# A nanobody against a Microvirga monooxygenase

The surface covered by this nanobody comprised a helical stretch, a loop and neighbouring strands of an antibiotic biosynthesis monooxygenase from Microvirga, possibly one domain of the full protein. Nothing was measured experimentally: all structures and binding effects were computed predictions.

Target sequence: MYVVIRKFSNMRSVPEAARRAESGIGQILRQSPGFQSYHVFDCGNGAGGSITLFDSREAALAANEKALAWVRASLADLIQGEPEITAGEVLAAVKP

Starting nanobody: QVQLQESGGGLVQAGGSLRLSCAASGNTFGFYSMGWYRQAPGKERELVAGINFLGRTKYADSVKGRFTISRDNAKNTVYLQMNSLKPEDTAVYYCAVRIRTLATGGKPKIYWGQGTQVTVSS

Modelled complex:
Amino acid sequence: MYVVIRKFSNMRSVPEAARRAESGIGQILRQSPGFQSYHVFDCGNGAGGSITLFDSREAALAANEKALAWVRASLADLIQGEPEITAGEVLAAVKP
Amino acid sequence: QVQLQESGGGLVQAGGSLRLSCAASGNTFGFYSMGWYRQAPGKERELVAGINFLGRTKYADSVKGRFTISRDNAKNTVYLQMNSLKPEDTAVYYCAVRIRTLATGGKPKIYWGQGTQVTVSS
Repeated sequence: MYVVIRKFSNMRSVPEAARRAESGIGQILRQSPGFQSYHVFDCGNGAGGSITLFDSREAALAANEKALAWVRASLADLIQGEPEITAGEVLAAVKP
Repeated sequence: QVQLQESGGGLVQAGGSLRLSCAASGNTFGFYSMGWYRQAPGKERELVAGINFLGRTKYADSVKGRFTISRDNAKNTVYLQMNSLKPEDTAVYYCAVRIRTLATGGKPKIYWGQGTQVTVSS
């Protein structure tokens, strides 16, 4: 299982970005091979981002291109620059 | 590893035009900023033009109004349209990409092409 975290700074409105992402890229990712989960978070002070889980690194790489294309097309008015992207293999997972 | 393939350099008369291209490839989570630098003999490498993730551009003062940078995100390719060329534009032009990933510790890493020669004759 593979995790991708995308973090933006200096966003105009994290709540608005989250609304667009839920109905936009979130639905696209939901239908992508290997999709597990998608979460959008707010850090406050204009910082926020997303956490996406996939079955594999290959699935995450393919979905990353969709995510970046969507961000360029749909969030350009809300962001100031490129995200910091952190990605890696999930070594442990604990759920309720 | 990022691999950069430059093309489009050559010899041109003053007042002429050239279009440089640079395709970036490699196993990464994206190419965030792309650009062109140049180095004339005996001089330091200088920024010519840059284009960020969102398509926002910046230019050296010496090329403003004459050069235009653009990118094709689907091909991970950056272009430099060079118009109204002058002999002082003669240099080796280098493609550059900047990447921020876990492997770079969140700090930008710059990858360079091998360069393409542009020669402007008077």

Numbering runs sequentially along each chain rather than following an antibody scheme. Each round mutated the reference, meaning the best nanobody so far, and was compared with it.

## CDR1 and the target's helices

Round 1 combined Asn27Arg + Tyr32Gly in CDR1. Asn27 had hydrogen-bonded to target Arg57, while Tyr32 had no stable contact. After these mutations, the binder showed a predicted gain in affinity and became the reference. Arg27 lay near the like-charged Arg57, hardly an obvious advantage, and Gly32 grazed target Glu82. Binder Phe29 shifted toward target Ile85, and binder Arg100 gained a salt bridge to Glu82. The loops may have resettled, but this round could not separate the mutations.

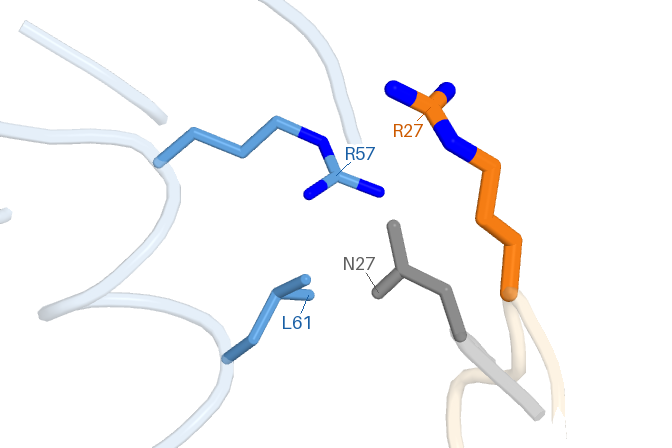
Asn27Arg near target Arg57 and Leu61, with the old side chain gray, the new one orange and target residues blue. Each close-up shows one of several predicted models, with close polar atoms joined by dashes; the description keeps to bonds found in a majority of the models.

Round 2 paired Phe29Asn + Gly106Asp. Phe29 had packed against target Leu61, Ile85 and Ala87, with a backbone hydrogen bond to Asn64; Gly106, in CDR3, had no lasting contact. All told, the variant was predicted to bind far more weakly. No reliable pose emerged. Putting a small polar amide into a hydrophobic patch was a plausible cause, though the added negative charge may have contributed.

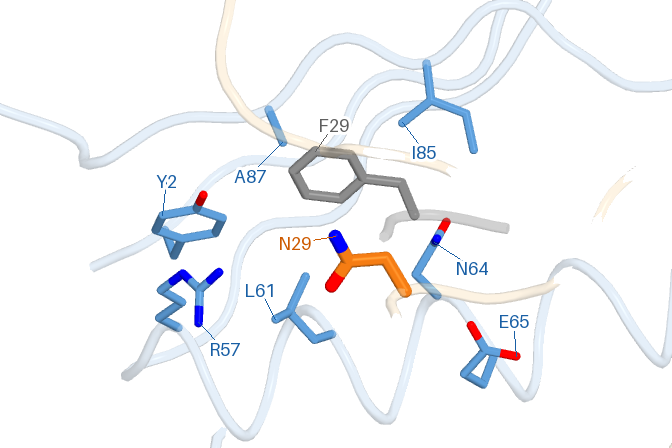
Phe29Asn among target residues including Leu61, Asn64, Ile85 and Ala87.

Round 3 made Ser33Ala, at a CDR1 residue that only brushed target Glu82. With this mutation, the modelled association improved, and Ala33 was carried forward. Its own contact stayed marginal, but binder Phe29 regained packing on target Tyr2. Removing the hydroxyl perhaps helped the loop settle.

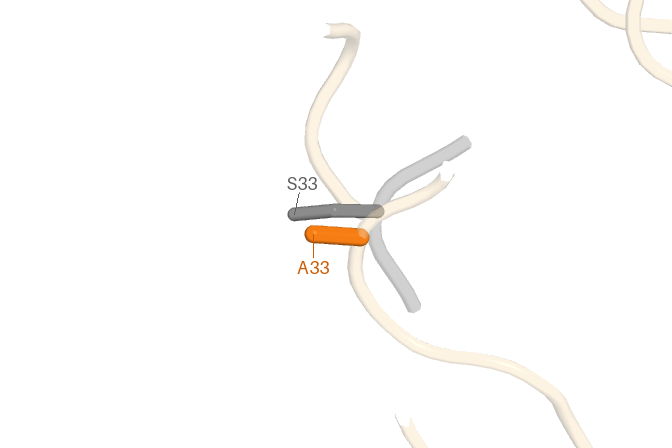
Ser33Ala, with no target residue close enough to be drawn.

## CDR3, CDR1 and the target's last strand

Round 4 introduced Leu102Tyr + Gly106Leu in CDR3. Leu102 had rested on target Ile5, Lys7, Glu84 and Thr86, and Gly106 had skimmed Glu84. Set against the reference, the variant was predicted to bind tighter, and it took over that role. Tyr102 made backbone-to-backbone hydrogen bonds with target Ile85 and Ala87, while Leu106 held no contact. Binder Arg27 gained a salt bridge to target Glu58, and binder Asn73 and Arg100 hydrogen-bonded to target Arg72 and the Glu82 backbone, respectively. Strand-like pairing probably helped, although neither mutation could be credited alone.

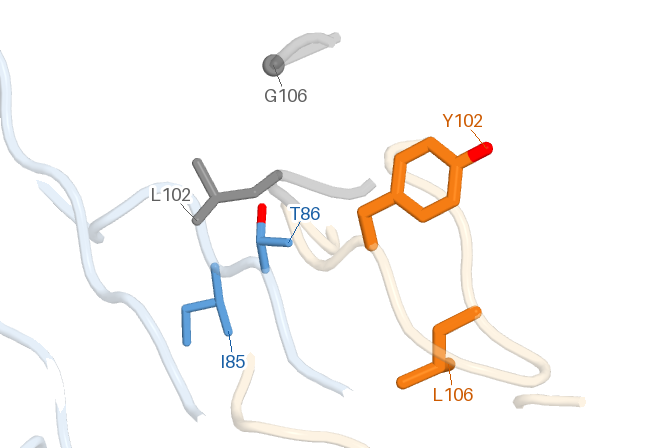
Leu102Tyr + Gly106Leu beside target Ile85 and Thr86, with the old binder laid onto the new pose.

Round 5 tried Phe31Trp + Tyr102Ile. Phe31 had lightly touched target Arg72, and Tyr102 had paired with the strand. The mutations left predicted affinity about the same and were not kept. Trp31 remained peripheral, and Ile102 preserved the backbone bonds, which suggested that the tyrosine ring was dispensable.

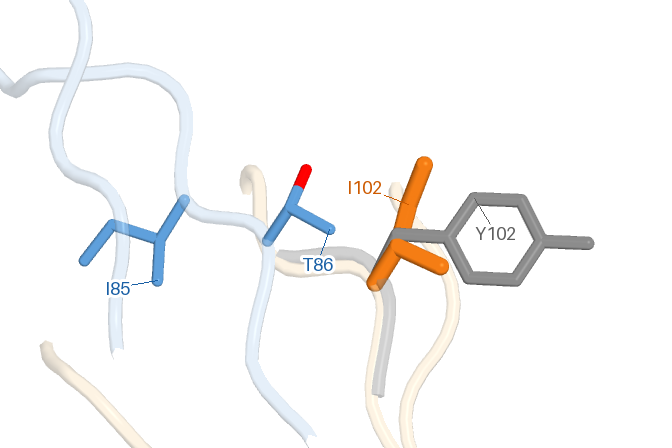
Tyr102Ile beside target Ile85 and Thr86.

Round 6 brought Gly32Glu + Arg100Leu. Gly32 had grazed target Glu82. Arg100, in CDR3, had packed on target Glu82 and Glu84, salt-bridged Glu84, and hydrogen-bonded to the backbone at Glu82 and Ile85. After these mutations, the binder showed a large loss in predicted affinity. It could not be placed with confidence. Removing a positive charge and adding a negative one probably both clashed with this acidic patch.

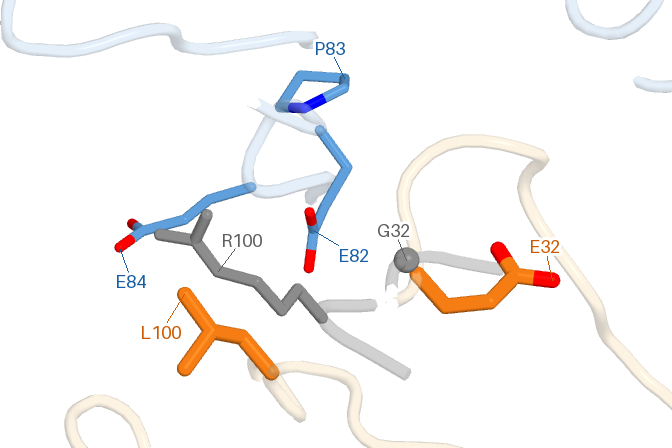
Arg100Leu + Gly32Glu near target Glu82, Pro83 and Glu84, with the variant laid onto the earlier pose.

Round 7 tested Tyr102Ile alone, at the residue paired with target Ile85 and Ala87. All told, the variant was expected to bind no differently, and Tyr102 stayed. The backbone bonds again survived, consistent with isoleucine's general liking for extended strands.

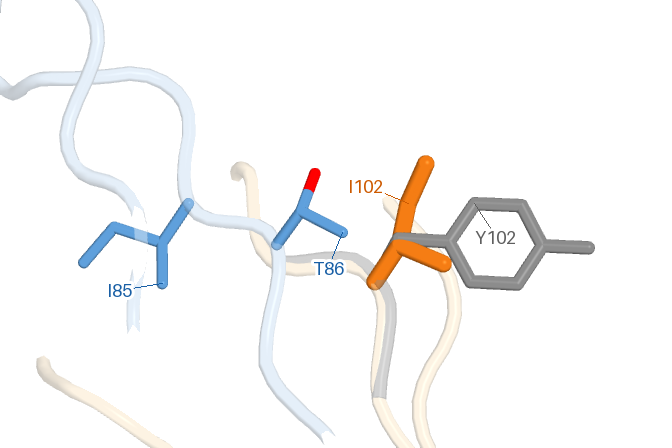
Tyr102Ile alone, next to target Ile85 and Thr86.

Round 8 made Ala33Leu, where alanine had just reached target Glu82. With leucine, the modelled association held steady, and the reference stood. Leu33 was equally marginal, while binder Phe53 lost target Pro83 and binder Asn73 lost its hydrogen bond to Arg72. Extra nonpolar bulk seemed tolerated but unrewarded.

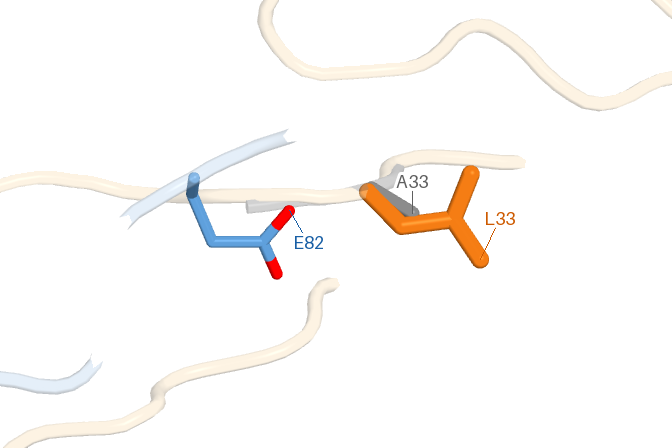
Ala33Leu near target Glu82.

Round 9 combined Tyr102Leu + Ala103Leu. Tyr102 had paired with the strand, and Ala103 had packed on target Ala87. Compared with the reference, the variant was predicted to bind far more weakly. Leu102 merely skimmed the strand without the backbone bonds, and Leu103 had no stable contact. A larger residue at 103 may have pried the loop away, though leucine at 102 could share responsibility.

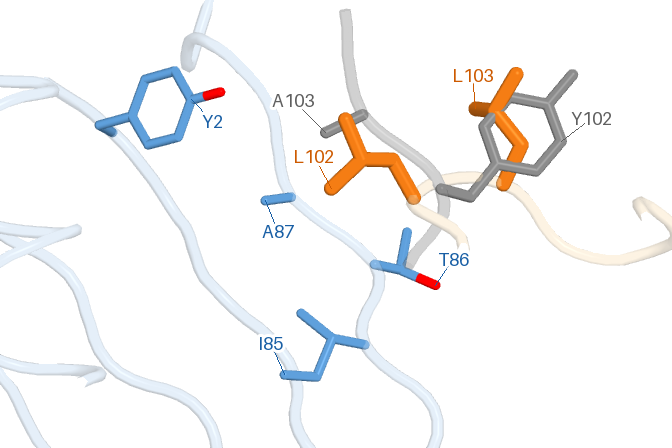
Tyr102Leu + Ala103Leu near target Tyr2, Ile85, Thr86 and Ala87.

## The target's glutamates

Round 10 made Arg98Trp in CDR3, where the arginine had formed a salt bridge with target Glu82. The mutation compromised predicted affinity. Trp98 found no lasting partner, and binder Phe53 lost its packing on target Pro83. A neutral ring apparently could not replace the charge pair.

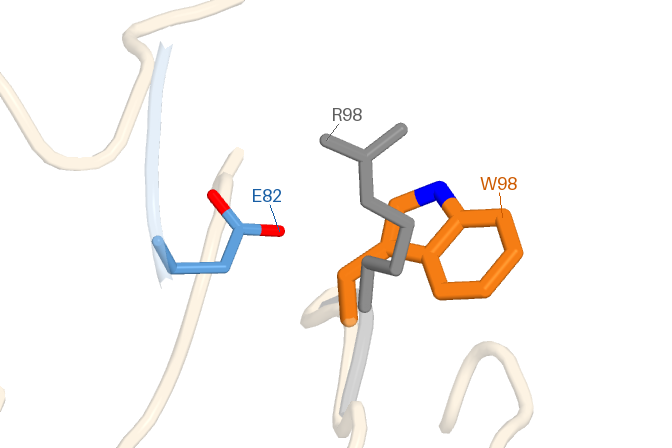
Arg98Trp near target Glu82.

Round 11 paired Asn52Gln + Arg100Pro. Asn52, in CDR2, had made no regular contact, whereas Arg100 had engaged target Glu82, Glu84 and Ile85. After these mutations, the binder showed a steep loss in computed affinity. No dependable pose was found. Proline lacks both a charge and a backbone NH, making it the likelier cause, although Gln52 was never tested alone.

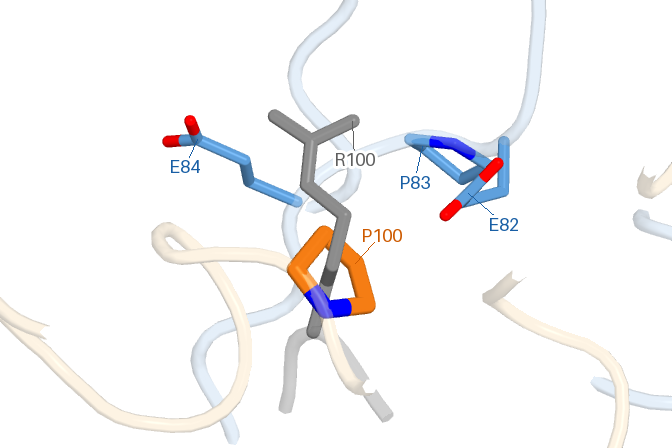
Arg100Pro near target Glu82, Pro83 and Glu84, with the variant laid onto the earlier pose.

Round 12 tried Arg27Tyr + Tyr102Leu. Arg27 had salt-bridged target Glu58 while lying near Arg57, and Tyr102 had bonded to the strand. All told, the variant was predicted to bind much more weakly. Tyr27 only brushed target Ile85, Leu102 kept backbone bonding to Ile85 alone, and binder Ala103 left target Ala87. The lost salt bridge and frayed pairing could each have mattered.

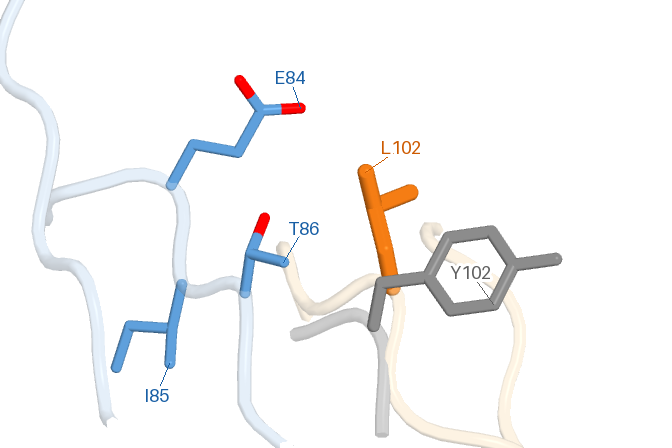
Tyr102Leu beside target Glu84, Ile85 and Thr86.

## CDR1 and its neighbouring loops

Round 13 made Phe29Val. The ring had nestled among target Tyr2, Leu61, Asn64, Ile85 and Ala87. With valine, the modelled association deteriorated. Val29 kept no steady contact, suggesting that hydrophobic character was insufficient without the reach to fill this site.

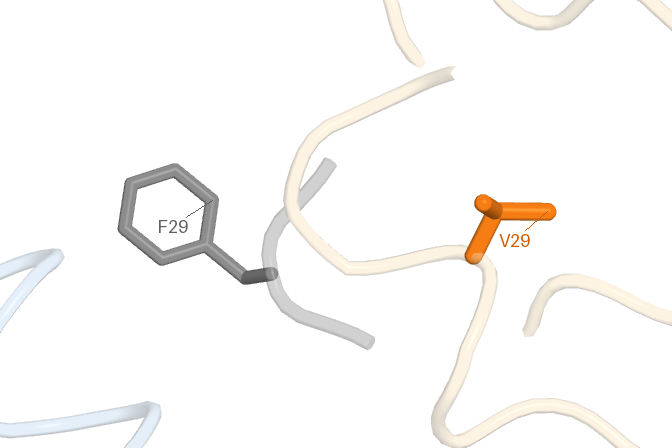
Phe29Val, with the old binder laid onto the new pose and no target residue close enough to be drawn.

Round 14 restored a starting residue through Gly32Tyr, where glycine had grazed target Glu82. Against the reference, the variant was predicted to bind more weakly. Tyr32 was no more engaged, and although binder Phe31 now packed on target Arg72, binder Arg27 lost its salt bridge and Asn73 its hydrogen bond. Glycine perhaps allowed a better loop shape, which would also fit round 1.

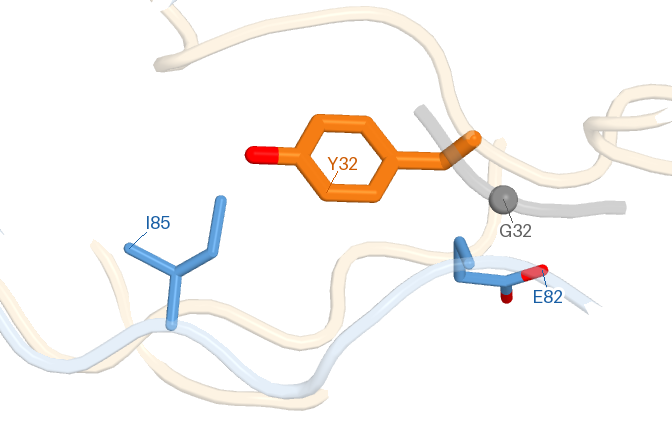
Gly32Tyr near target Glu82 and Ile85.

Round 15 combined Gly32Ser + Arg100Tyr, replacing the glycine beside target Glu82 and the arginine spanning Glu82, Glu84 and Ile85. The mutations severely compromised predicted affinity. Ser32 packed on Glu82, but Tyr100 only leaned on Ile85, and binder Thr101 and Tyr102 lost their contacts with that residue. Losing the arginine probably loosened CDR3, though serine's share was unknown.

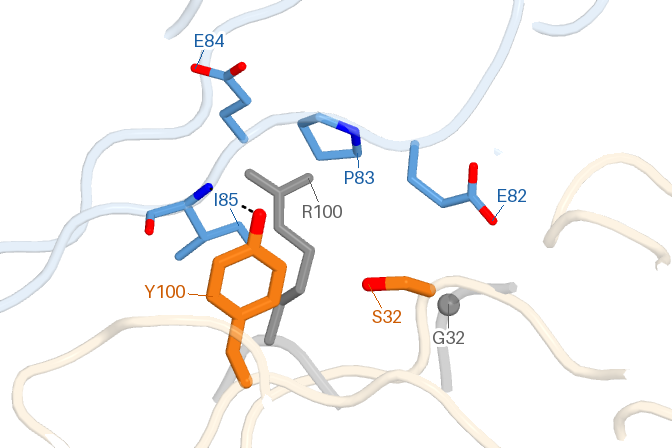
Arg100Tyr + Gly32Ser near target Glu82 through Ile85, with the old binder laid onto the new pose.

Round 16 introduced Gly32Ser + Ala103Ile, at residues that had brushed target Glu82 and packed on target Ala87, respectively. After these mutations, the binder showed a large loss in expected affinity. Both local contacts persisted, but CDR1 shifted: binder Phe31 gained target Glu65 and Leu68, while Phe29 lost Tyr2 and Leu61, and Arg27 lost Glu58. Either enlarged residue might have displaced the loop.

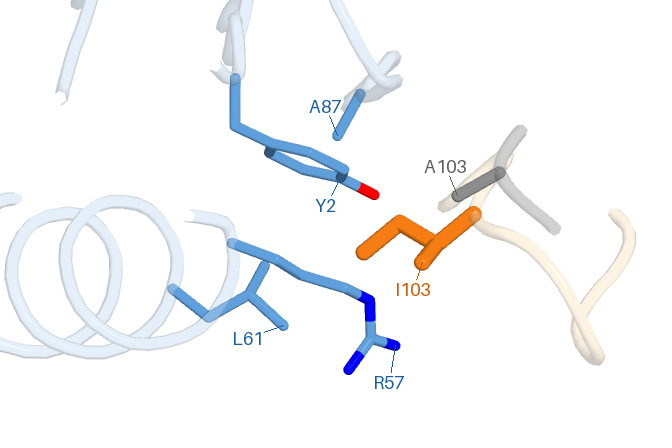
Ala103Ile near target Tyr2, Arg57, Leu61 and Ala87.

Round 17 paired Thr28Gly + Leu54Ala. Thr28 had skimmed target Leu61, and Leu54, in CDR2, had packed against target Ala76 and Ile79. All told, the variant was predicted to bind far more weakly. Its pose was unresolved. Lost hydrophobic packing was a likely cause, possibly compounded by a more flexible CDR1.

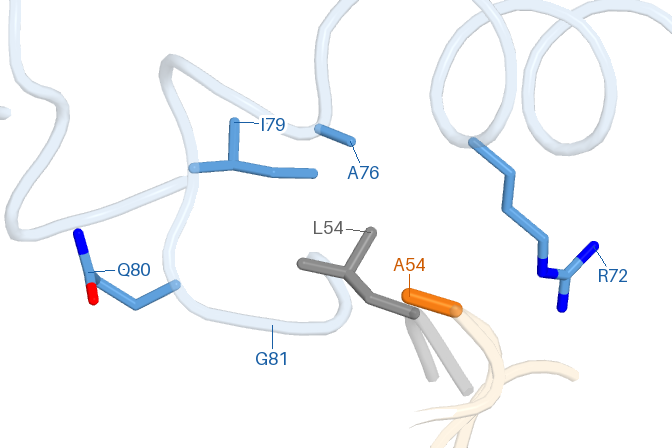
Leu54Ala near target Arg72, Ala76 and Ile79, with the variant laid onto the earlier pose.

## The whole interface

The best design was that of round 4, carrying Asn27Arg + Tyr32Gly + Ser33Ala + Leu102Tyr + Gly106Leu. It was predicted to bind far better than the start, with a confidently modelled interface.

Final nanobody: QVQLQESGGGLVQAGGSLRLSCAASGRTFGFGAMGWYRQAPGKERELVAGINFLGRTKYADSVKGRFTISRDNAKNTVYLQMNSLKPEDTAVYYCAVRIRTYATGLKPKIYWGQGTQVTVSS

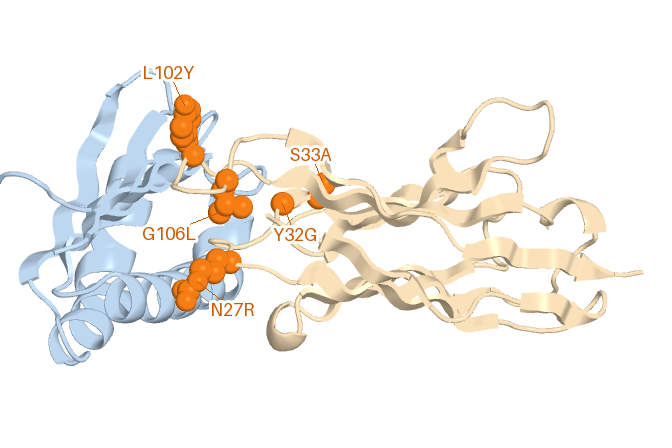
The final complex, with the target pale blue, the binder pale orange and side chains that differ from the start as orange spheres.

The predictions favored a large aromatic at binder position 29, between target Leu61 and Ile85, and arginines at 98 and 100, facing target Glu82 and Glu84. They also favored backbone pairing from position 102 to target Ile85 and Ala87, which tyrosine and isoleucine supported equally. Glycine suited position 32, and alanine or leucine suited 33.

Less directly, they supported Arg27 opposite target Glu58, a small residue at 103, and hydrophobic Phe53 and Leu54 around target Ile79, although Phe53 was never varied. They argued against shrinking Phe29, removing the CDR3 positive charges that met the glutamates, or enlarging Gly32, and, more tentatively, against leucine at 102 or bulk at 103.